Biochemist: What are the two sequences?

Structural biologist: The target is a bacterial phosphoglycolate phosphatase: MVKLVIFDLDGTLLNSLDDLAVSTNYALQKHRYPTHELLEYRRFVGNGINKLLERALPEEARTEENVLKIREDFMAYYAVHKADYTAPYPGIAELLEALRKKNILLAVASNKYHSATQALIPHYFGENTFGFVYGQREGIPVKPDPTIVFDILKEAGVKPEEVLYVGDSGVDMQTASNSGIVSIGVTWGFRSAEELKENGAIHIVDRPSDILKLLR

The starting binder is a 68-residue minibinder: SRRERKRRVRAALEEVDEEFVEAMSKLKKAVREAFPDDKEEVEAYYKELEQVQEDFFVAMLKLKRRAR

Computed backbone of the complex, before any changes:
Amino acid sequence: MVKLVIFDLDGTLLNSLDDLAVSTNYALQKHRYPTHELLEYRRFVGNGINKLLERALPEEARTEENVLKIREDFMAYYAVHKADYTAPYPGIAELLEALRKKNILLAVASNKYHSATQALIPHYFGENTFGFVYGQREGIPVKPDPTIVFDILKEAGVKPEEVLYVGDSGVDMQTASNSGIVSIGVTWGFRSAEELKENGAIHIVDRPSDILKLLR
Amino acid sequence: SRRERKRRVRAALEEVDEEFVEAMSKLKKAVREAFPDDKEEVEAYYKELEQVQEDFFVAMLKLKRRAR
């Protein structure tokens, strides 16, 4: 019996690509680096801010020093603008309501920094929809390390066999596998169905409502 | 009109957003220049400033909704 569903945030619950892309391009421009078309950012997002910025930099400029320099401007811009274009994917609100009516607990496990994750979830979904909301926290390894999932399971008092993990990237599929949890790869997000399959997705769904069929 | 007045307030809020972005960038640069060899101290300031940024974000969203 499923008692908890854990969701990734960017590319799963929220279509956040444009805000991430605009904020990265702002930082790149400020440091006189080439910018990218917004859709190119689908390949860059998913492994945390430092990796996003590294991928966006020209190959010859991919150093820790340069990542940290542009990160300062990225963080300043994104902190103010992160909800300018961001919206839930179609069908997500209905899915969350259906799960709540079935008394299934809801959690967020994101590589986005913790304070932004904590701010965005109540803004888009209300204060009481998700019982457990974690982003990237200092001293805790980012996904695909399973620590964020284990922290959620412990706080929720559930076993891995009672949990579904929903995400849109190979990192999410690896996180679920490393946690011993059944994965659901979603095709509406940033990464391809092929990447989901290659990284061990147990289920792949095209619409949020299809997740309700997997609650057994 | 009332809508026109709200549009002026919203434009002012967007200007404050950009001023805040610039202020935070300047402050982070000053912290790095003050502690060029102490990454732990810089990270401590950045963590505090992260909270300031999130508090600002939440406050501004409330004001922007009121100005719709």
């Amino acid at each position: 019996m499923v008692k908890l569903v854990i969701f990734d945030l960017d590319g799963t619950l929220l279509n956040s690509l444009d805000d991430l892309a605009v904020s990265t391009n702002y930082a790149l421009q400020k440091h006189r680096y080439p910018t990218h078309e917004l859709l190119e950012y689908r390949r860059f997002v998913g492994n945390g801010i430092n990796k996003l910025l590294e991928r966006a930099l020209p190959e010859e400029a991919r150093t820790e020093e340069n990542v940290l320099k542009i990160r300062e401007d990225f963080m300043a811009y994104y902190a103010v603008h992160k909800a300018d274009y961001t919206a839930p994917y179609p069908g997500i609100a209905e899915l969350l309501e259906a799960l709540r009516k079935k008394n299934i607990l809801l959690a967020v496990a994101s590589n986005k920094y913790h304070s932004a994750t904590q701010a965005l979830i109540p803004h888009y979904f209300g204060e009481n929809t998700f019982g457990f909301v974690y982003g990237q926290r200092e001293g805790i390894p980012v996904k695909p390390d399973p620590t964020i999932v284990f922290d959620i399971l412990k706080e929720a008092g559930v076993k891995p066999e009672e949990v579904l993990y929903v995400g849109d990237s190979g990192v999410d599929m690896q996180t679920a596998s490393n946690s011993g949890i059944v994965s659901i790869g979603v095709t509406w997000g940033f990464r391809s169905a092929e990447e989901l399959k290659e990284n061990g997705a147990i289920h792949i769904v095209d619409r949020p409502s299809d997740i309700l069929k997997l609650l057994r | 009109s009332r809508r026109e007045r709200k549009r002026r307030v919203r434009a002012a809020l967007e200007e404050v957003d950009e001023e805040f972005v610039e202020a935070m960038s300047k402050l982070k640069k000053a912290v790095r220049e003050a502690f060029p060899d102490d990454k732990e101290e810089v990270e401590a300031y950045y963590k505090e400033l992260e909270q300031v940024q999130e508090d600002f974000f939440v406050a501004m969203l409330k004001l922007k909704r009121r100005a719709r």

All structures and binding effects here are computed predictions, with none measured in a laboratory.

Biochemist: Where does the binder sit?

Structural biologist: Two of its helices lie against a mostly helical surface. There the target offers nonpolar A76, A79 and V80, flanked by charged E72, D73 and K82, with S115, A119 and H123 alongside. Each mutant is compared with the parent sequence, meaning the best design up to that point.

Biochemist: What does Q53H do in the binder's second helix?

Structural biologist: It is predicted to weaken binding greatly. Both glutamine and histidine rest against the target's A79, so the contacts don't explain the drop. A rigid ring may fit there less easily than a flexible chain.

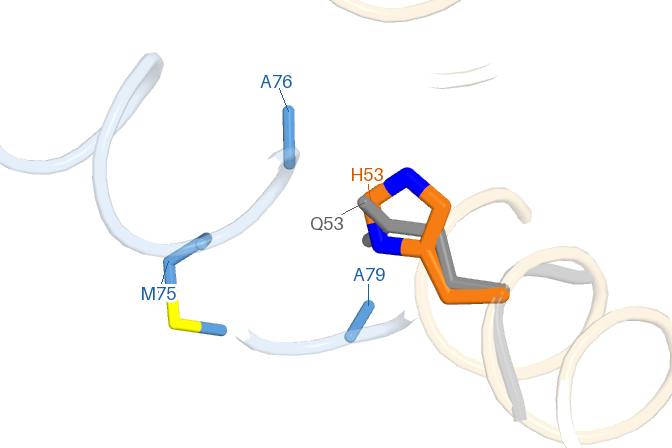
Q53H beside target M75, A76 and A79, with the old side chain in gray, the new one in orange and target residues in blue. Dashes in these pictures mark polar contacts in a single prediction; the description keeps to bonds found in a majority of the models.

Biochemist: And E50S, a turn earlier?

Structural biologist: Predicted affinity is lower. The glutamate lies against target Y113 and S115 and hydrogen-bonds to S115. Serine keeps that bond but is too short to supply the packing, which probably matters. Binder E43 also comes close to the like-charged target E138.

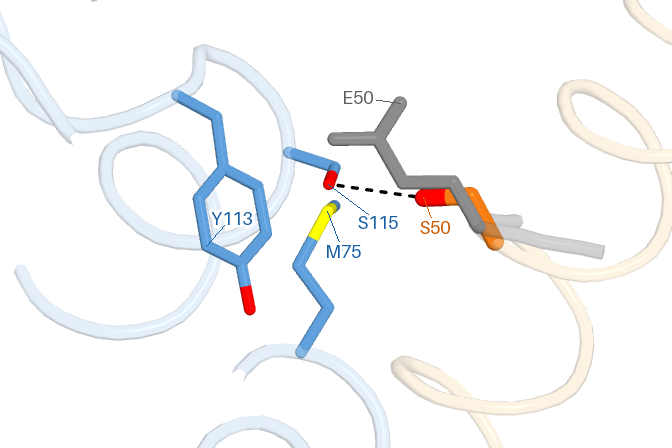
E50S with target M75, Y113 and S115.

Biochemist: How does Q53E fare?

Structural biologist: This mutant is superior by the score and becomes the parent sequence. Glutamate has nearly the shape of glutamine and still touches target A79, while binder E50 shifts its packing from target S115 to M75. The negative charge may help, but no new salt bridge accounts for the gain.

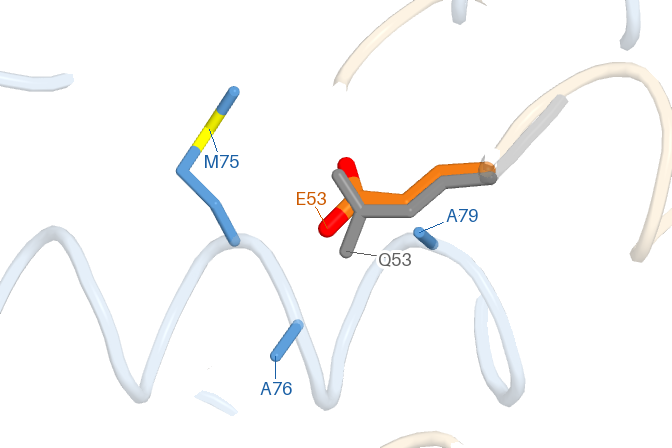
Q53E with target M75, A76 and A79.

Biochemist: What about K39R, near the start of the second helix?

Structural biologist: Predicted affinity is essentially unchanged, so lysine stays. It only grazes target E64, and arginine finds no lasting partner. Binder Y46 gains contact with target L68, to no evident benefit.

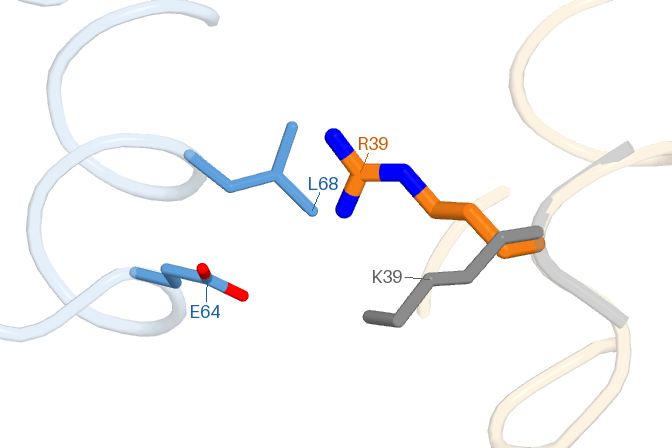
K39R with target E64 and L68.

Biochemist: What happens with F57E, farther along that helix?

Structural biologist: The mutant is far inferior by the score. Phenylalanine nestles against target K82, A83 and A119. With glutamate, the binder cannot be placed reliably, so its new contacts are unknown. Presumably a charged group is a poor substitute for a nonpolar ring beside two alanines.

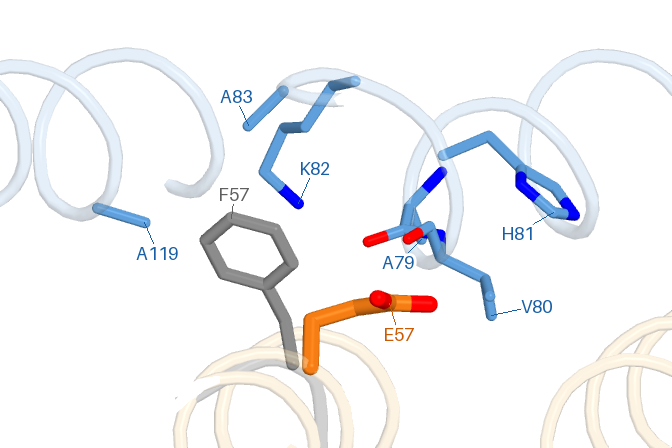
F57E laid onto the parent's pose, with target A79, V80, H81, K82, A83 and A119.

Biochemist: And E43D, which shortens an acid in the same helix?

Structural biologist: That is predicted to weaken binding. The glutamate sits near target E138, a potentially repulsive pairing, while aspartate makes no persistent target contact. Removing that pairing might be expected to help, so the contacts leave this result unexplained.

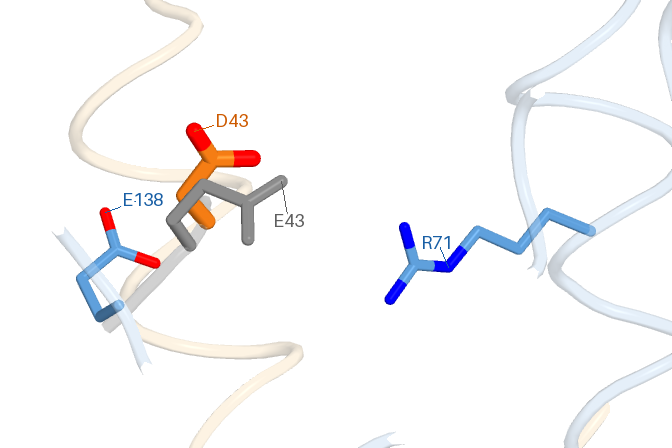
E43D with target R71 and E138.

Biochemist: What does reversing the charge with E53R do?

Structural biologist: Predicted affinity is much lower. Arginine touches target A76 as well as A79, and contacts appear elsewhere, including a salt bridge from binder K28 to target E72. But binder S25 loses its hydrogen bond to target D73, and binder R32 and Y46 lose their packing and hydrogen bond, respectively, with E72. Taken with the histidine result, this suggests that position 53 has little tolerance for bulkier side chains.

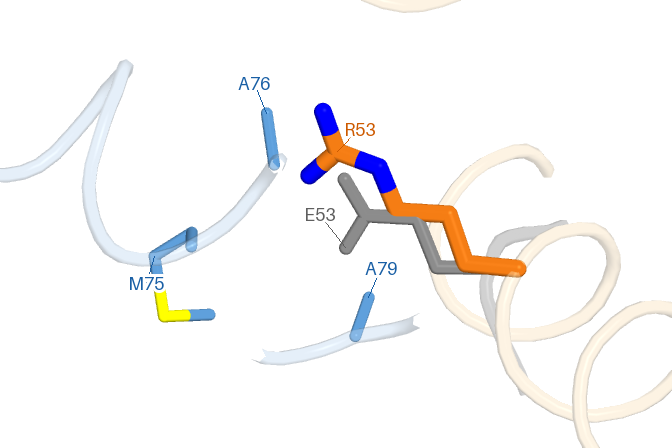
E53R with target M75, A76 and A79.

Biochemist: And E54R next door?

Structural biologist: It is predicted to weaken binding sharply. Glutamate leans on target S115, whereas arginine moves to Q118, and binder E50 loses its hydrogen bond to S115. Positive charge may also be unwelcome near target K82, which forms a salt bridge with E54 in the starting design.

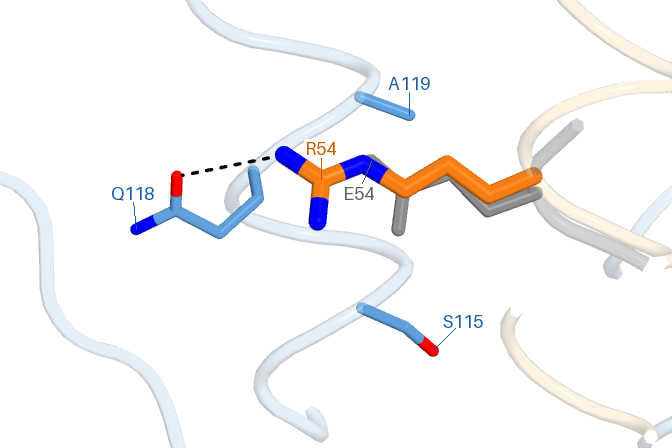
E54R with target S115, Q118 and A119.

Biochemist: What about K28F in the binder's first helix?

Structural biologist: Predicted affinity is higher, and this becomes the parent sequence, with E53 retained. Lysine lies along target E72; phenylalanine keeps that contact and adds M75. Binder M24 also settles against target A76. Aromatic rings pair well with methionine, and the added nonpolar contact plausibly outweighs the loss of the hydrogen bond from binder E50 to target S115.

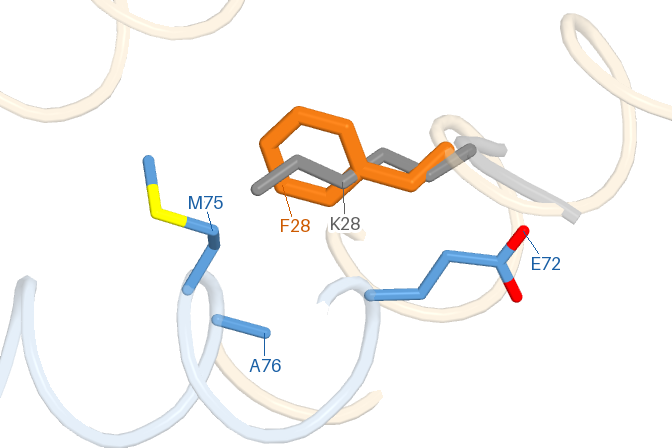
K28F with target E72, M75 and A76.

Biochemist: How does D17E do, earlier in the first helix?

Structural biologist: It is about level by the score, and aspartate stays. Either acid touches target V80. Binder E18 loses its hydrogen bond to target H81, apparently at little cost.

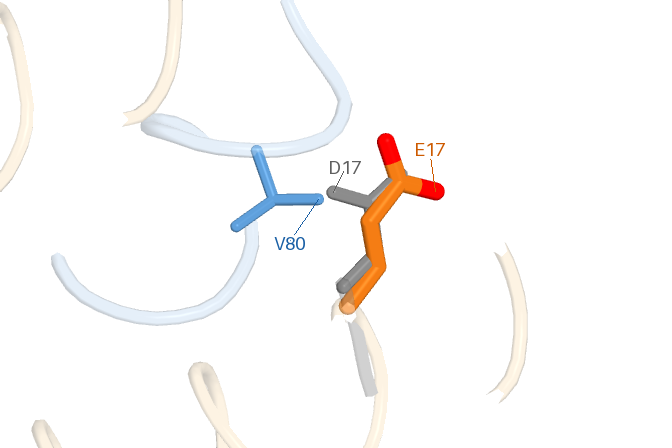
D17E with target V80.

Biochemist: And D17L?

Structural biologist: The mutant is inferior by the score. Leucine touches target V80 too, and binder F57 and E43 gain contact with target V80 and E138, respectively. However, binder V21 loses V80, binder E50 loses a salt bridge to target R71, and the bond from binder E18 to target H81 goes again. Leucine may simply displace existing packing around the valine.

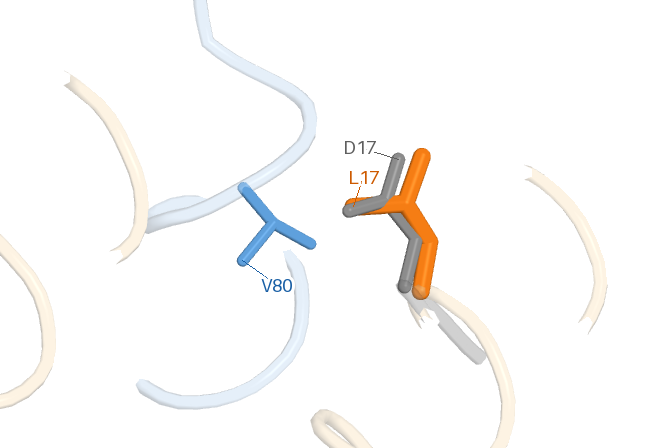
D17L with target V80.

Biochemist: What about D17Y?

Structural biologist: Here predicted affinity is far lower. Tyrosine still meets target V80, and binder E18 again loses its bond to target H81. That loss is harmless with D17E, so the contacts don't explain the penalty. Across these substitutions, position 17 seems to prefer an acid to a large uncharged side chain.

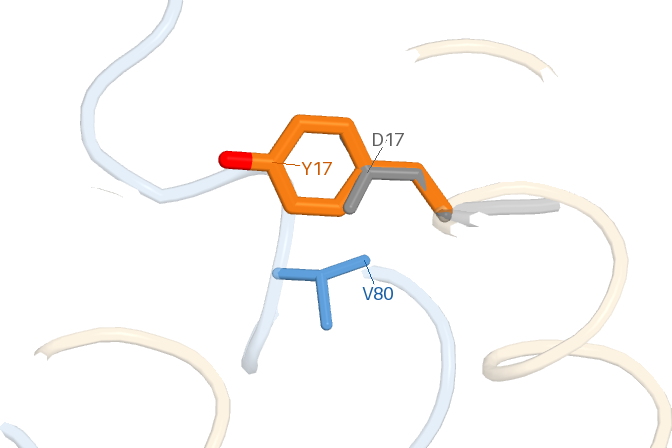
D17Y with target V80.

Biochemist: What does R65Q do, near the binder's C-terminus?

Structural biologist: Predicted binding hardly changes, and the parent sequence stands. By now the arginine merely brushes target H123, and glutamine makes no sustained contact. This position appears to contribute little.

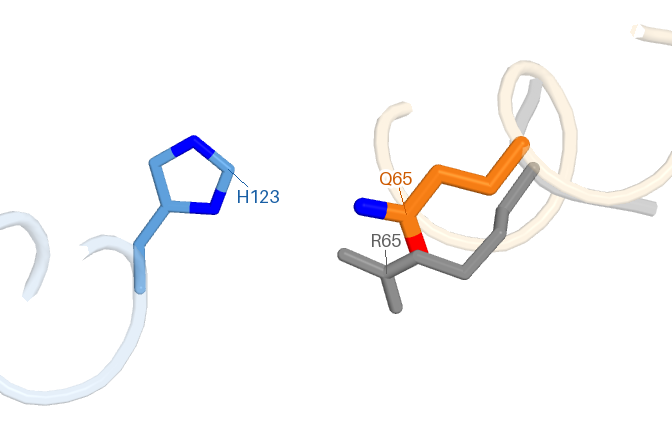
R65Q with target H123.

Biochemist: And F57Y, which adds a hydroxyl to the ring?

Structural biologist: It is predicted to weaken binding severely. Tyrosine keeps target K82 but loses the phenylalanine's contacts with A83 and A119. Binder E50 trades its salt bridge with target R71 for a hydrogen bond to S115, and binder E43 meets target E138. Together with F57E, this suggests a snug nonpolar site that accepts polar groups poorly.

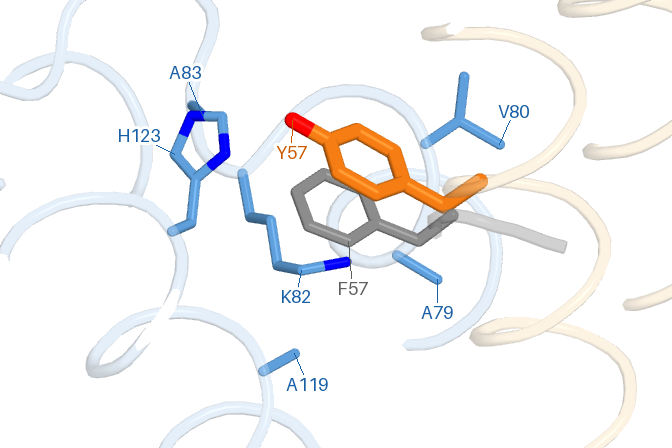
F57Y with target A79, V80, K82, A83, A119 and H123.

Biochemist: How about K29M in the first helix?

Structural biologist: That mutant is greatly inferior by the score, and its placement on the target is uncertain. The lysine makes only glancing contact with target E72, too little to explain such a drop. Its positive charge may matter near that acid even without a salt bridge.

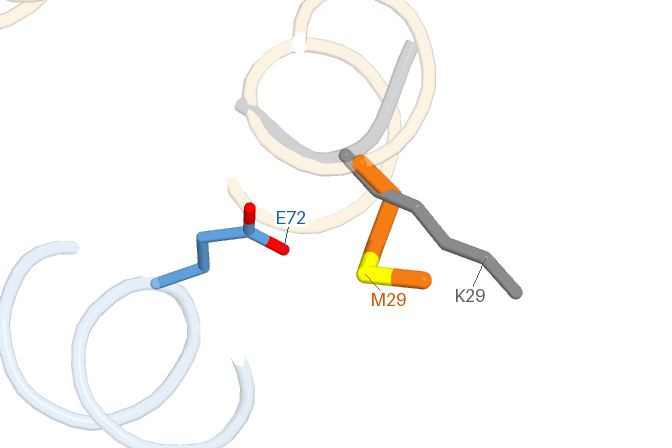
K29M with target E72.

Biochemist: What happens with Y46W in the second helix?

Structural biologist: It is predicted to strengthen binding and is carried forward. In the parent sequence, tyrosine only skims target E72. Tryptophan spreads across L68, R71, E72 and M75, and binder K29 now rests against E72 as well. The broader ring probably covers both the nonpolar residues and the carbon stems of the charged ones.

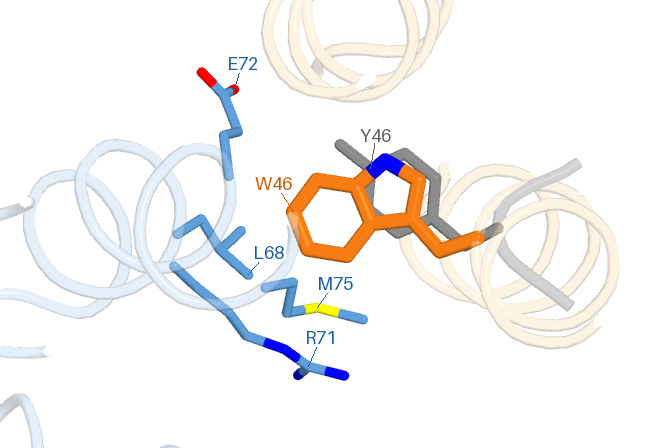
Y46W with target L68, R71, E72 and M75.

Biochemist: Which design is best overall?

Structural biologist: The one combining Q53E, K28F and Y46W: SRRERKRRVRAALEEVDEEFVEAMSKLFKAVREAFPDDKEEVEAYWKELEQVEEDFFVAMLKLKRRAR

Its predicted affinity is much higher than the starting binder's, and its interface is modelled with confidence.

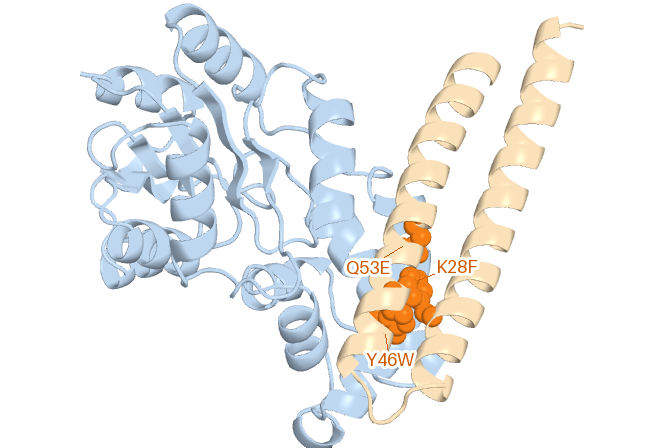
The whole final complex, with the target in pale blue, the binder in pale orange and side chains that differ from the start as orange spheres.

Biochemist: So what does this target want from a binder?

Structural biologist: The predictions favor aromatic rings at three binder positions. Phenylalanine at 28 and tryptophan at 46 both cover target E72 and M75, while phenylalanine at 57 fits against target K82, A83 and A119. Binder V21, M24 and L61 add nonpolar contact, though they are untested by substitution.

Around the rings, the predictions favor glutamate at binder positions 43, 50, 53 and 54. In the final model, 43 and 50 form salt bridges with target R71, 54 pairs with target K82, and 53 lies against target A79. They also favor an acid at binder position 17 and lysine at 29, while 39 and 65 tolerate the substitutions tried.

The changes to avoid, by these predictions, are polar groups at 57, histidine or arginine at 53, arginine at 54, shorter side chains at 43 and 50, methionine at 29, and leucine or tyrosine at 17.